Q: The target is an HTH hxlR-type domain-containing protein from the Terrabacteria group.

Target sequence: MVIIYILSEGTLRFSEIRRRLPHITEANLTKDLRMLERYGVIHREVYPAVPPKVEYSLTEMGKDVLPILNSINNWAKNRGCCKSRIRIATSSTS

Starting antibody heavy (HC) and light (LC) variable domains, each numbered sequentially: VH: EVQLVESGGGLVQPGRSLKLSCLASGSTFSVYPMKWIRQAPGKGLEWVASITIFDDETYYADTVKGRFTISRDNARNTLYLQMTSLRSEDTALYYCAAVNIRLKYPTLGFWGPGTVVTVSS VL: EIVLTQSPTTMAASPGEKVTLNCLASSSVDRITWYQQKSGASPKLWIYGTSNLASGVPNRFSGSGSGTSYSLAISSMEAEDVATYYCLHYSSSIPLTFGAGTKLELK

Structure prediction before any mutation:
Amino acid sequence: MVIIYILSEGTLRFSEIRRRLPHITEANLTKDLRMLERYGVIHREVYPAVPPKVEYSLTEMGKDVLPILNSINNWAKNRGCCKSRIRIATSSTS
Amino acid sequence: EVQLVESGGGLVQPGRSLKLSCLASGSTFSVYPMKWIRQAPGKGLEWVASITIFDDETYYADTVKGRFTISRDNARNTLYLQMTSLRSEDTALYYCAAVNIRLKYPTLGFWGPGTVVTVSS
Amino acid sequence: EIVLTQSPTTMAASPGEKVTLNCLASSSVDRITWYQQKSGASPKLWIYGTSNLASGVPNRFSGSGSGTSYSLAISSMEAEDVATYYCLHYSSSIPLTFGAGTKLELK
Repeated sequence: MVIIYILSEGTLRFSEIRRRLPHITEANLTKDLRMLERYGVIHREVYPAVPPKVEYSLTEMGKDVLPILNSINNWAKNRGCCKSRIRIATSSTS
Repeated sequence: EVQLVESGGGLVQPGRSLKLSCLASGSTFSVYPMKWIRQAPGKGLEWVASITIFDDETYYADTVKGRFTISRDNARNTLYLQMTSLRSEDTALYYCAAVNIRLKYPTLGFWGPGTVVTVSS
Repeated sequence: EIVLTQSPTTMAASPGEKVTLNCLASSSVDRITWYQQKSGASPKLWIYGTSNLASGVPNRFSGSGSGTSYSLAISSMEAEDVATYYCLHYSSSIPLTFGAGTKLELK
């Protein structure tokens, strides 16, 4: 999942994540972030300010998933079957 | 944890090409976002290029766009910087650096000793 | 693009003296990273996330700030603190911006 790759490089706000995913809707990004949070892959931090600052980061579980994703990505590239970015980014089957 | 060693620097004439390498050891190279940072003699640090752990996502400073290409070979644990159309202002010590993803706030945490590139006629 | 302005450009301090180095951002940023670079050496991560000391950094160092104004402080200068200190605005998706550095010298 491309969100995990994006957050491996830093702690980001929603708009910063969305800027890296130009074709995702806000609704779909919100849904994906909530799912990843629910499964313990990412952490959502709300700082008590006006207006509130909300940040997203990988949990330790999320960081541990990176080698698995890279193994899948490397496997796909070695077979030469598809663009690796698109395959990793759309690992969910809808 | 990760140790980085750059190589491939040297003295070249303006307009020529040079390819830098950065060999990583000690940890799984493929999970580190990587960057090239340079430092001209007596000057500060300047970001040159970034590559994510996704091969398709690369970023460049405006001063090197179109001339420099960052790439990585995960099988060889090596980061590359292909430099073309070199100019005298590209003269610098070139550092390979990696993001420490285990910090609460990830940032550049691992640096190599650098490799010197001198562009002079 | 964020521009980081470090001040002063150079500073000299006597042993035991309190030192404060400043980093001013051209627009609001969430965090600043600090690097220490001794002559002839690679930069070392010194402070990350504005105020977190990197491993091995003496407790006399501290970092603070928010918005556009950030600082690195040394409560009591020691000879081993002689170095150039750079601030960095780290971002995964926009250009990385280093300040020009502050050279700290022993008086």

A: Every structure and binding effect described here is a computational prediction, not a measurement.

Q: What does the first step, HC D55E in CDR-H2, do?

A: Predicted binding is weaker, so the starting design remains the running best. HC D55 has no stable contact with the target, and the longer glutamate leaves the model unsure how the antibody sits. The contacts do not explain the loss.

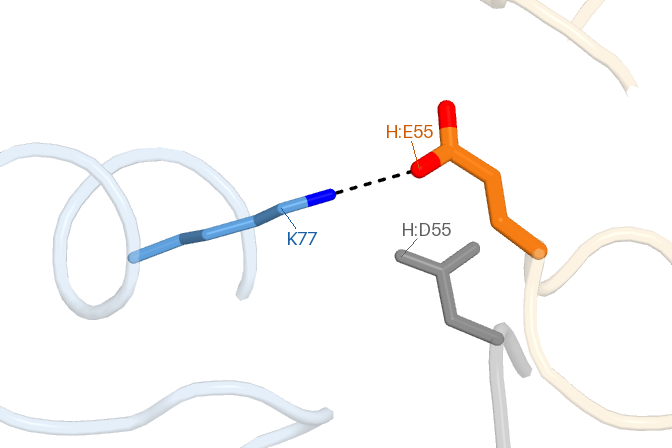
HC D55E near target K77, with the old side chain gray, the new one orange and target residues blue. Each close-up shows one of several predicted models, with close polar atoms joined by dashes; the text goes by what most predictions agree on, which may be fewer bonds.

Q: What about HC V99Y in CDR-H3 together with LC I94L in CDR-L3?

A: The pair is predicted to improve binding, and both mutations enter the running best. HC V99 only grazes target E9, whereas tyrosine rests against it, and HC F54 gains contact with target N73. LC 94 has no lasting target contact in either form. The added packing may help, but neither mutation can be credited alone.

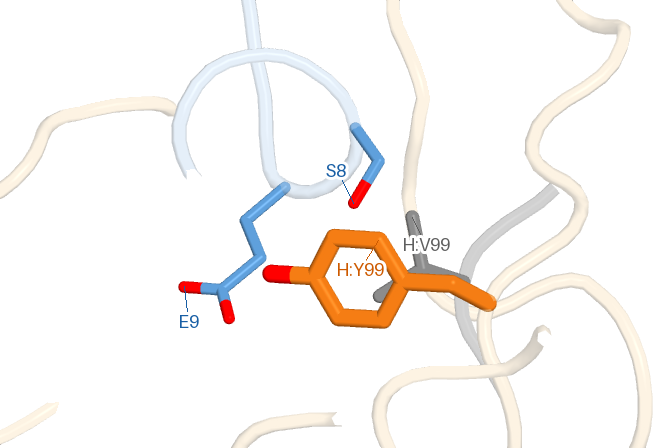
HC V99Y beside target S8 and E9.

Q: And HC T52A, in CDR-H2?

A: Predicted binding is about the same, and threonine stays. It lies against target E9, which the smaller alanine hardly reaches, so that contact seems to contribute little.

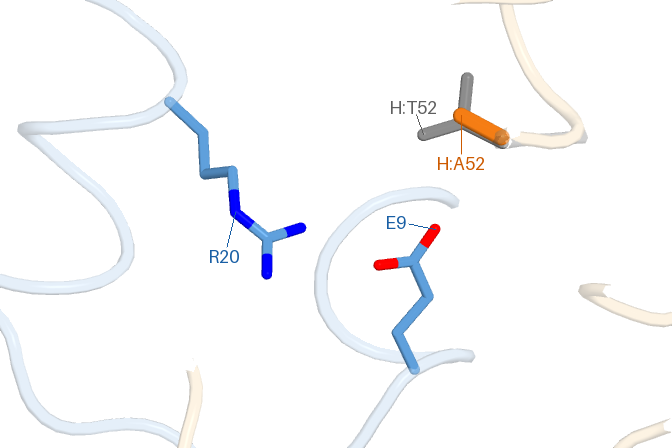
HC T52A with target E9 and R20.

Q: How does LC D30Y in CDR-L1 fare?

A: It is predicted to impair binding and is dropped. The aspartate forms salt bridges with target R13 and K53, despite the like charge of target E55 nearby. Tyrosine yields no reliable placement, plausibly because a neutral ring cannot replace those charge pairs.

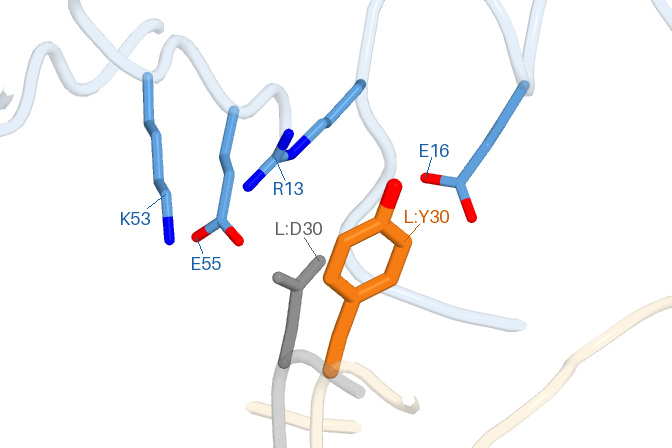
LC D30Y among target R13, E16, K53 and E55.

Q: What happens with HC D55S?

A: Predicted binding is weaker, so aspartate stays. In the running best it brushes target S84 and R85, while serine holds no contact, and neighboring HC F54 trades target V2 for L69. Since glutamate also fares worse, charge alone is an unlikely explanation; aspartate may help shape the loop.

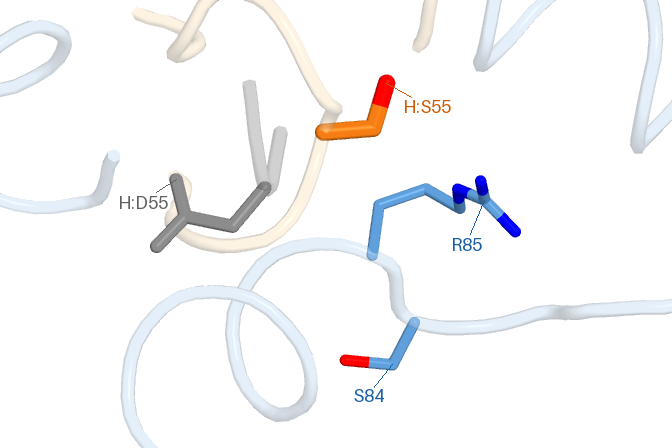
HC D55S near target S84 and R85.

Q: And next door, HC D56E?

A: Predicted binding is essentially unchanged, and the mutation is not kept. Both acids form a salt bridge with target K77, whose long, flexible side chain can probably accommodate either length.

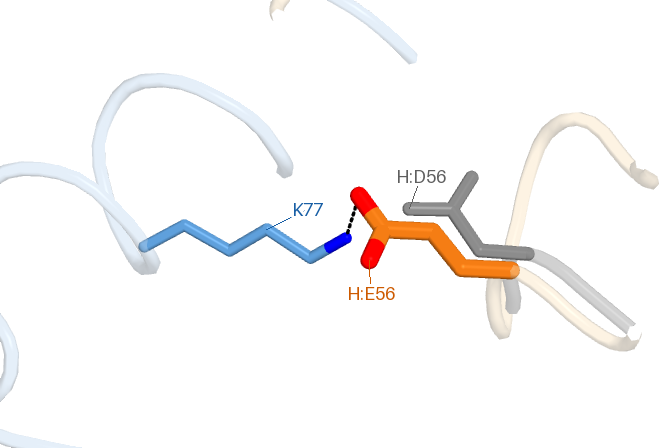
HC D56E with target K77.

Q: What comes of pairing HC S30G in CDR-H1 with LC D30I?

A: Together they are predicted to impair binding, and neither is kept. HC S30 has a backbone hydrogen bond with target N70, and LC D30 has its salt bridges to target R13 and K53. The variant cannot be placed with confidence. Glycine may loosen its loop and isoleucine removes a charge, but their effects cannot be separated.

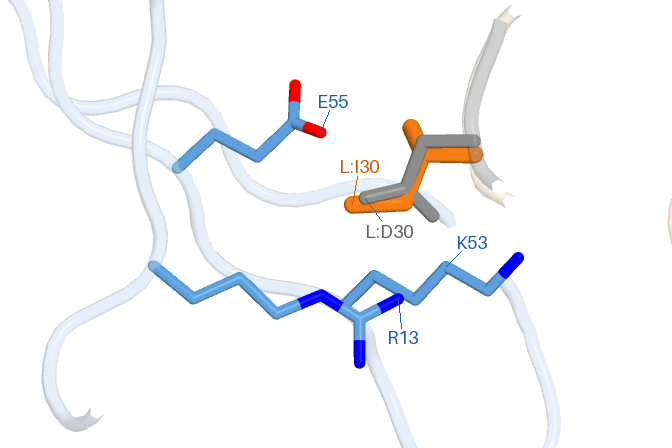
LC D30I with target R13, K53 and E55.

Q: What does LC Y90L do in CDR-L3?

A: Predicted binding holds roughly level, and tyrosine stays. Its hydrogen bond to the backbone of target T11 disappears, and leucine makes no persistent contact, while HC I101 gains packing on target S8. The bond may be dispensable, or the new packing may offset it.

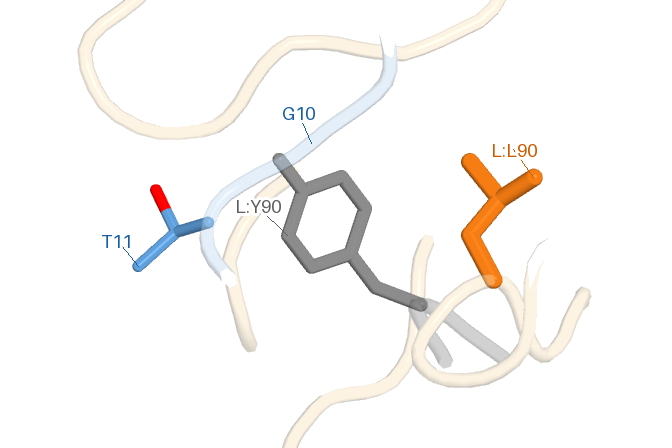
LC Y90L near target G10 and T11.

Q: How about HC I101Y, in CDR-H3?

A: Predicted binding is stronger, and this becomes the running best. Isoleucine only skims target S8, K63 and L66, all helical residues, whereas tyrosine packs against all three. HC P106 also gains contact with target S8. The broad ring probably fills space between the leucine and the lysine's hydrocarbon stem that isoleucine leaves open.

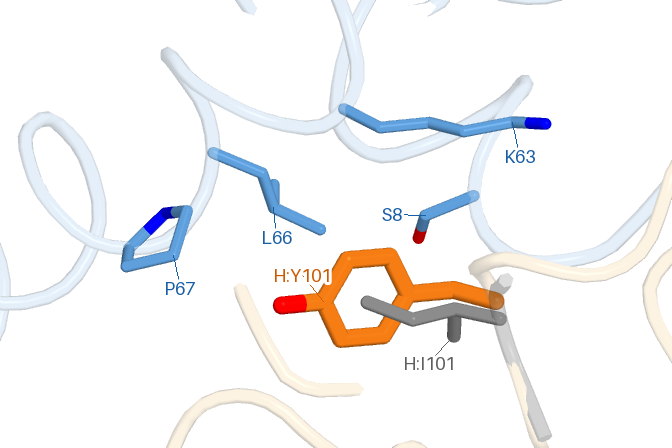
HC I101Y with target S8, K63, L66 and P67.

Q: And LC P95R, in CDR-L3?

A: There is no appreciable change in predicted binding, so proline remains. Neither residue engages the target consistently. Elsewhere, LC L94 gains packing on target R20 and LC Y90 loses its bond to the target T11 backbone, with no evident net benefit.

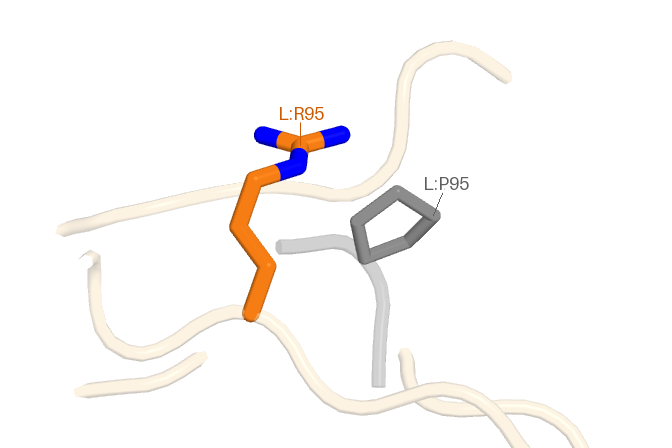
LC P95R, with no target residue close enough to be drawn.

Q: What about HC Y101L combined with LC S92P in CDR-L3?

A: Predicted binding is far weaker, and both are discarded. HC Y101 packs on target S8, K63 and L66, while LC S92 touches and hydrogen bonds to target E16. No dependable arrangement emerges for the variant. Leucine offers less surface, and proline lacks a hydrogen bond donor and constrains the backbone, so either or both could be responsible.

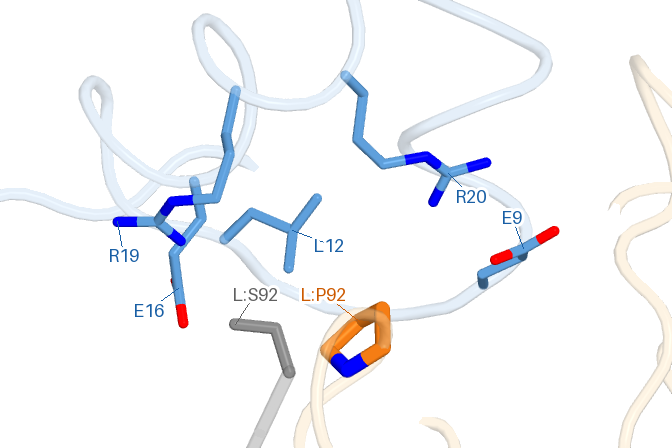
LC S92P with target E9, L12, E16, R19 and R20.

Q: What does HC K104N do in CDR-H3?

A: It is predicted to impair binding severely, so lysine stays. Lysine lightly touches target T11 and K63, and asparagine does likewise, also grazing target E60. HC V31 gains packing on target L66, and LC Y90 shifts its hydrogen bond from the target T11 backbone to that of E9, against which it now packs. These changes do not explain so large a loss, though the positive charge could matter near acidic target E60.

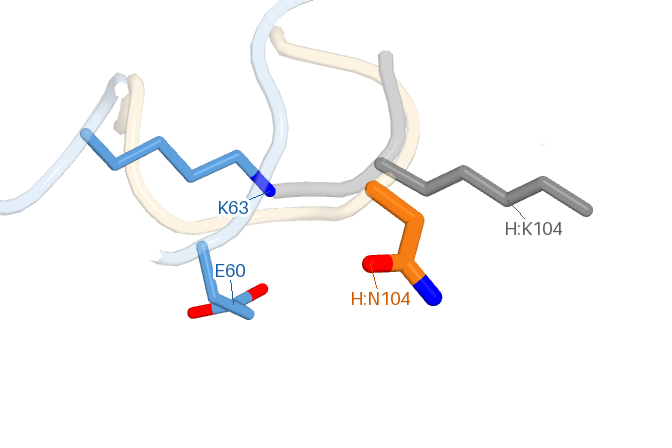
HC K104N near target E60 and K63.

Q: And HC Y101I with LC D30S?

A: Predicted binding is weaker, and the running best stands. Isoleucine again makes only glancing contact with target S8, K63 and L66, and HC I53 loses its packing on L66. Serine gives up the salt bridges to target R13 and K53, merely brushing K53 and E55. Both losses fit earlier steps, but their shares are unknown.

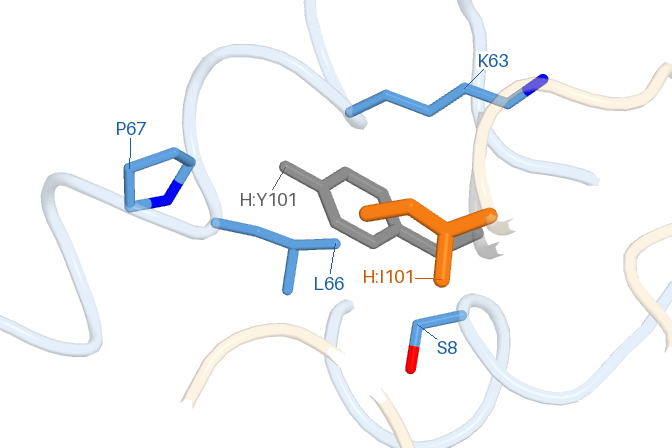
HC Y101I with target S8, K63, L66 and P67.

Q: How does HC Y99I turn out?

A: It is predicted to improve binding and joins the running best. Tyrosine packs on target E9, while isoleucine only lightly meets S8 and E9. LC R31, however, gains packing on target T11 and a hydrogen bond to its backbone. LC Y90 moves its bond from the target T11 backbone to that of E9, and LC S92 loses its bond to target E16. The benefit may come from how the neighboring loops settle around a smaller residue.

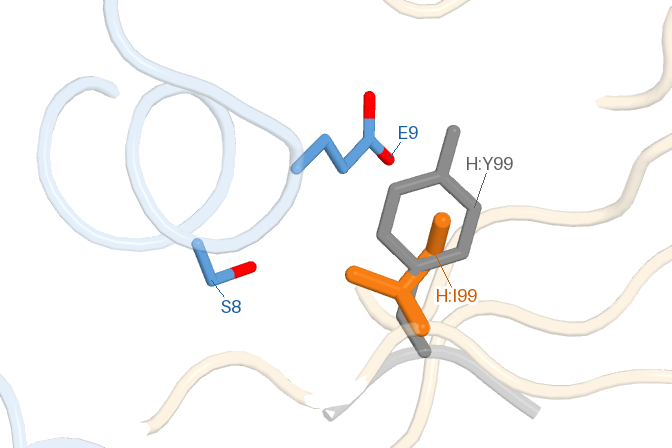
HC Y99I beside target S8 and E9.

Q: What about HC P106V, in CDR-H3?

A: Predicted binding is much weaker, so proline is retained. It sits against target S8 and G10, where a helix gives way to a loop; valine packs on E9 and G10 instead. LC S92 gains contact with target E9, but LC D30 loses its salt bridge to target R13 and LC R31 its bond to the target T11 backbone. Proline's rigid ring may set a loop shape on which the LC contacts depend.

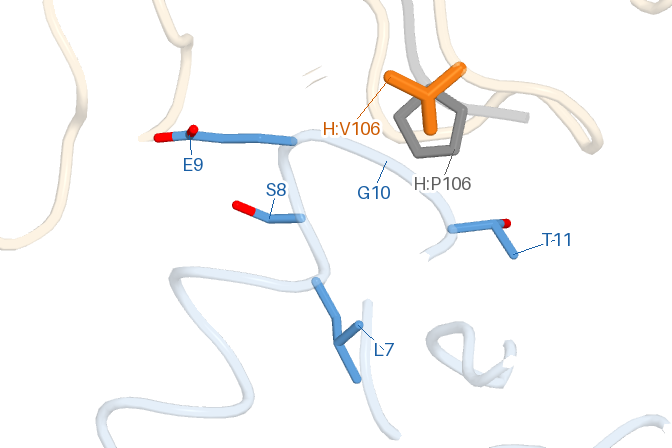
HC P106V with target L7, S8, E9, G10 and T11.

Q: And HC P106N at the same position?

A: This too is predicted to impair binding heavily and is dropped. Asparagine keeps the contact with target G10 and hydrogen bonds to the backbone of target L7 and S8. Yet HC L103 loses its backbone bond with target K63, and LC R31 again loses its bond to target T11. With nonpolar and polar replacements both faring badly, proline's shape is the likely requirement.

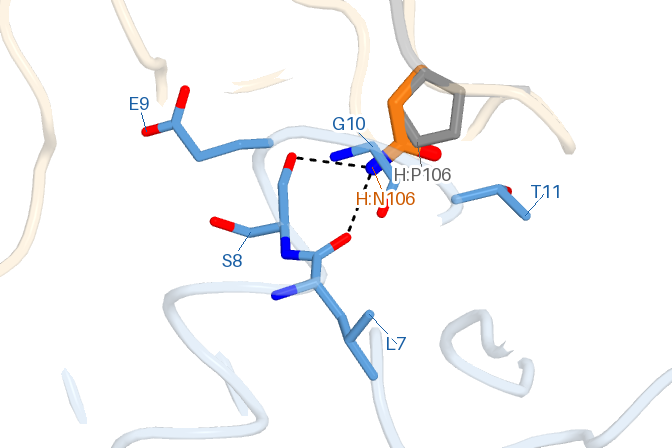
HC P106N with target L7, S8, E9, G10 and T11.

Q: What does HC I53S do in CDR-H2?

A: Predicted binding is stronger, and serine is carried into the running best. Isoleucine packs on target Y5 and L66, while serine keeps only Y5. HC V31 shifts its packing from target P67 to L66, so the smaller residue may let CDR-H1 settle onto that leucine.

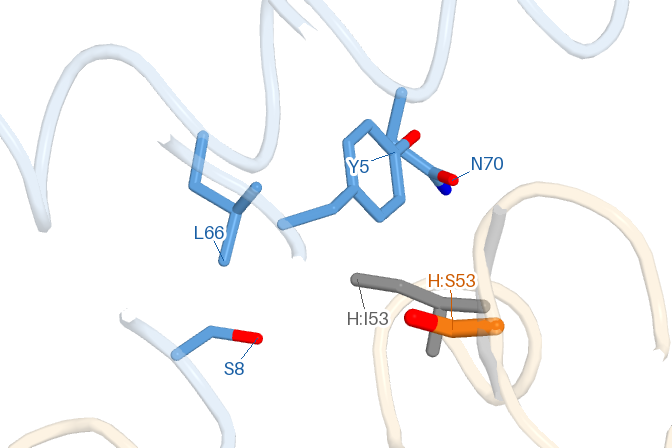
HC I53S with target Y5, S8, L66 and N70.

Q: And LC R31Y, in CDR-L1?

A: The mutation is predicted to impair binding, so arginine stays. Both residues pack on target T11 and hydrogen bond to its backbone. Tyrosine removes a like-charge encounter with target K53 but also forfeits the salt bridge to target E55, which apparently matters more.

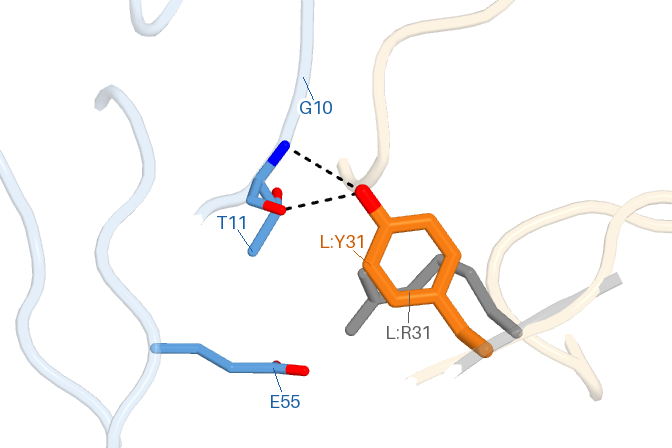
LC R31Y with target G10, T11 and E55.

Q: Which design is best overall?

A: It carries HC I53S, V99I and I101Y with LC I94L. Its predicted binding is far stronger than the starting design's, and its interface is modelled with confidence.

Final sequences: VH: EVQLVESGGGLVQPGRSLKLSCLASGSTFSVYPMKWIRQAPGKGLEWVASITSFDDETYYADTVKGRFTISRDNARNTLYLQMTSLRSEDTALYYCAAINYRLKYPTLGFWGPGTVVTVSS VL: EIVLTQSPTTMAASPGEKVTLNCLASSSVDRITWYQQKSGASPKLWIYGTSNLASGVPNRFSGSGSGTSYSLAISSMEAEDVATYYCLHYSSSLPLTFGAGTKLELK

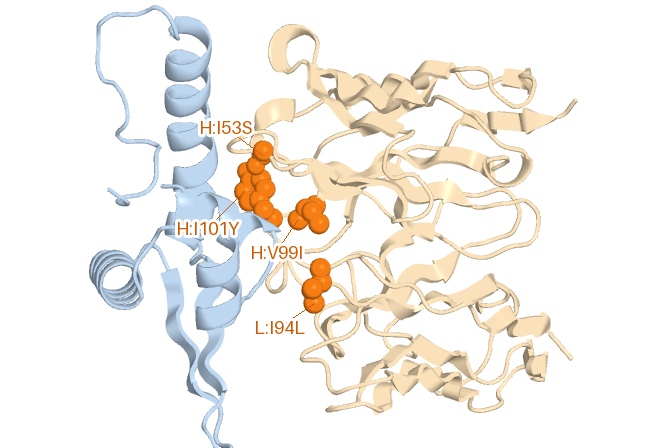
The whole final complex, with the target pale blue, the antibody pale orange and side chains that differ from the start as orange spheres.

Q: What does this target want from a binder?

A: The predictions favor an aromatic ring at HC 101 against target S8, K63 and L66, and proline at HC 106 against target S8 and G10. They prefer isoleucine to tyrosine at HC 99, which packs on target E9 in the final model, and a small serine at HC 53 beside target Y5, with HC V31 covering target L66.

They also favor complementary charges: LC D30 facing target R13 and K53, and LC R31 facing target E55. The final model further rests on HC F54 packing against target M1, V2, Y5 and N73, HC S30 hydrogen bonding to target N70 and N74, and HC R102 pairing with target D64, though no step tests these individually.

The changes to avoid, by prediction, are neutralizing LC D30 or R31 and replacing HC P106, K104 or D55, even though the last two hardly touch the target. Extra contacts at one position do not guarantee stronger predicted binding, particularly when contacts elsewhere are lost.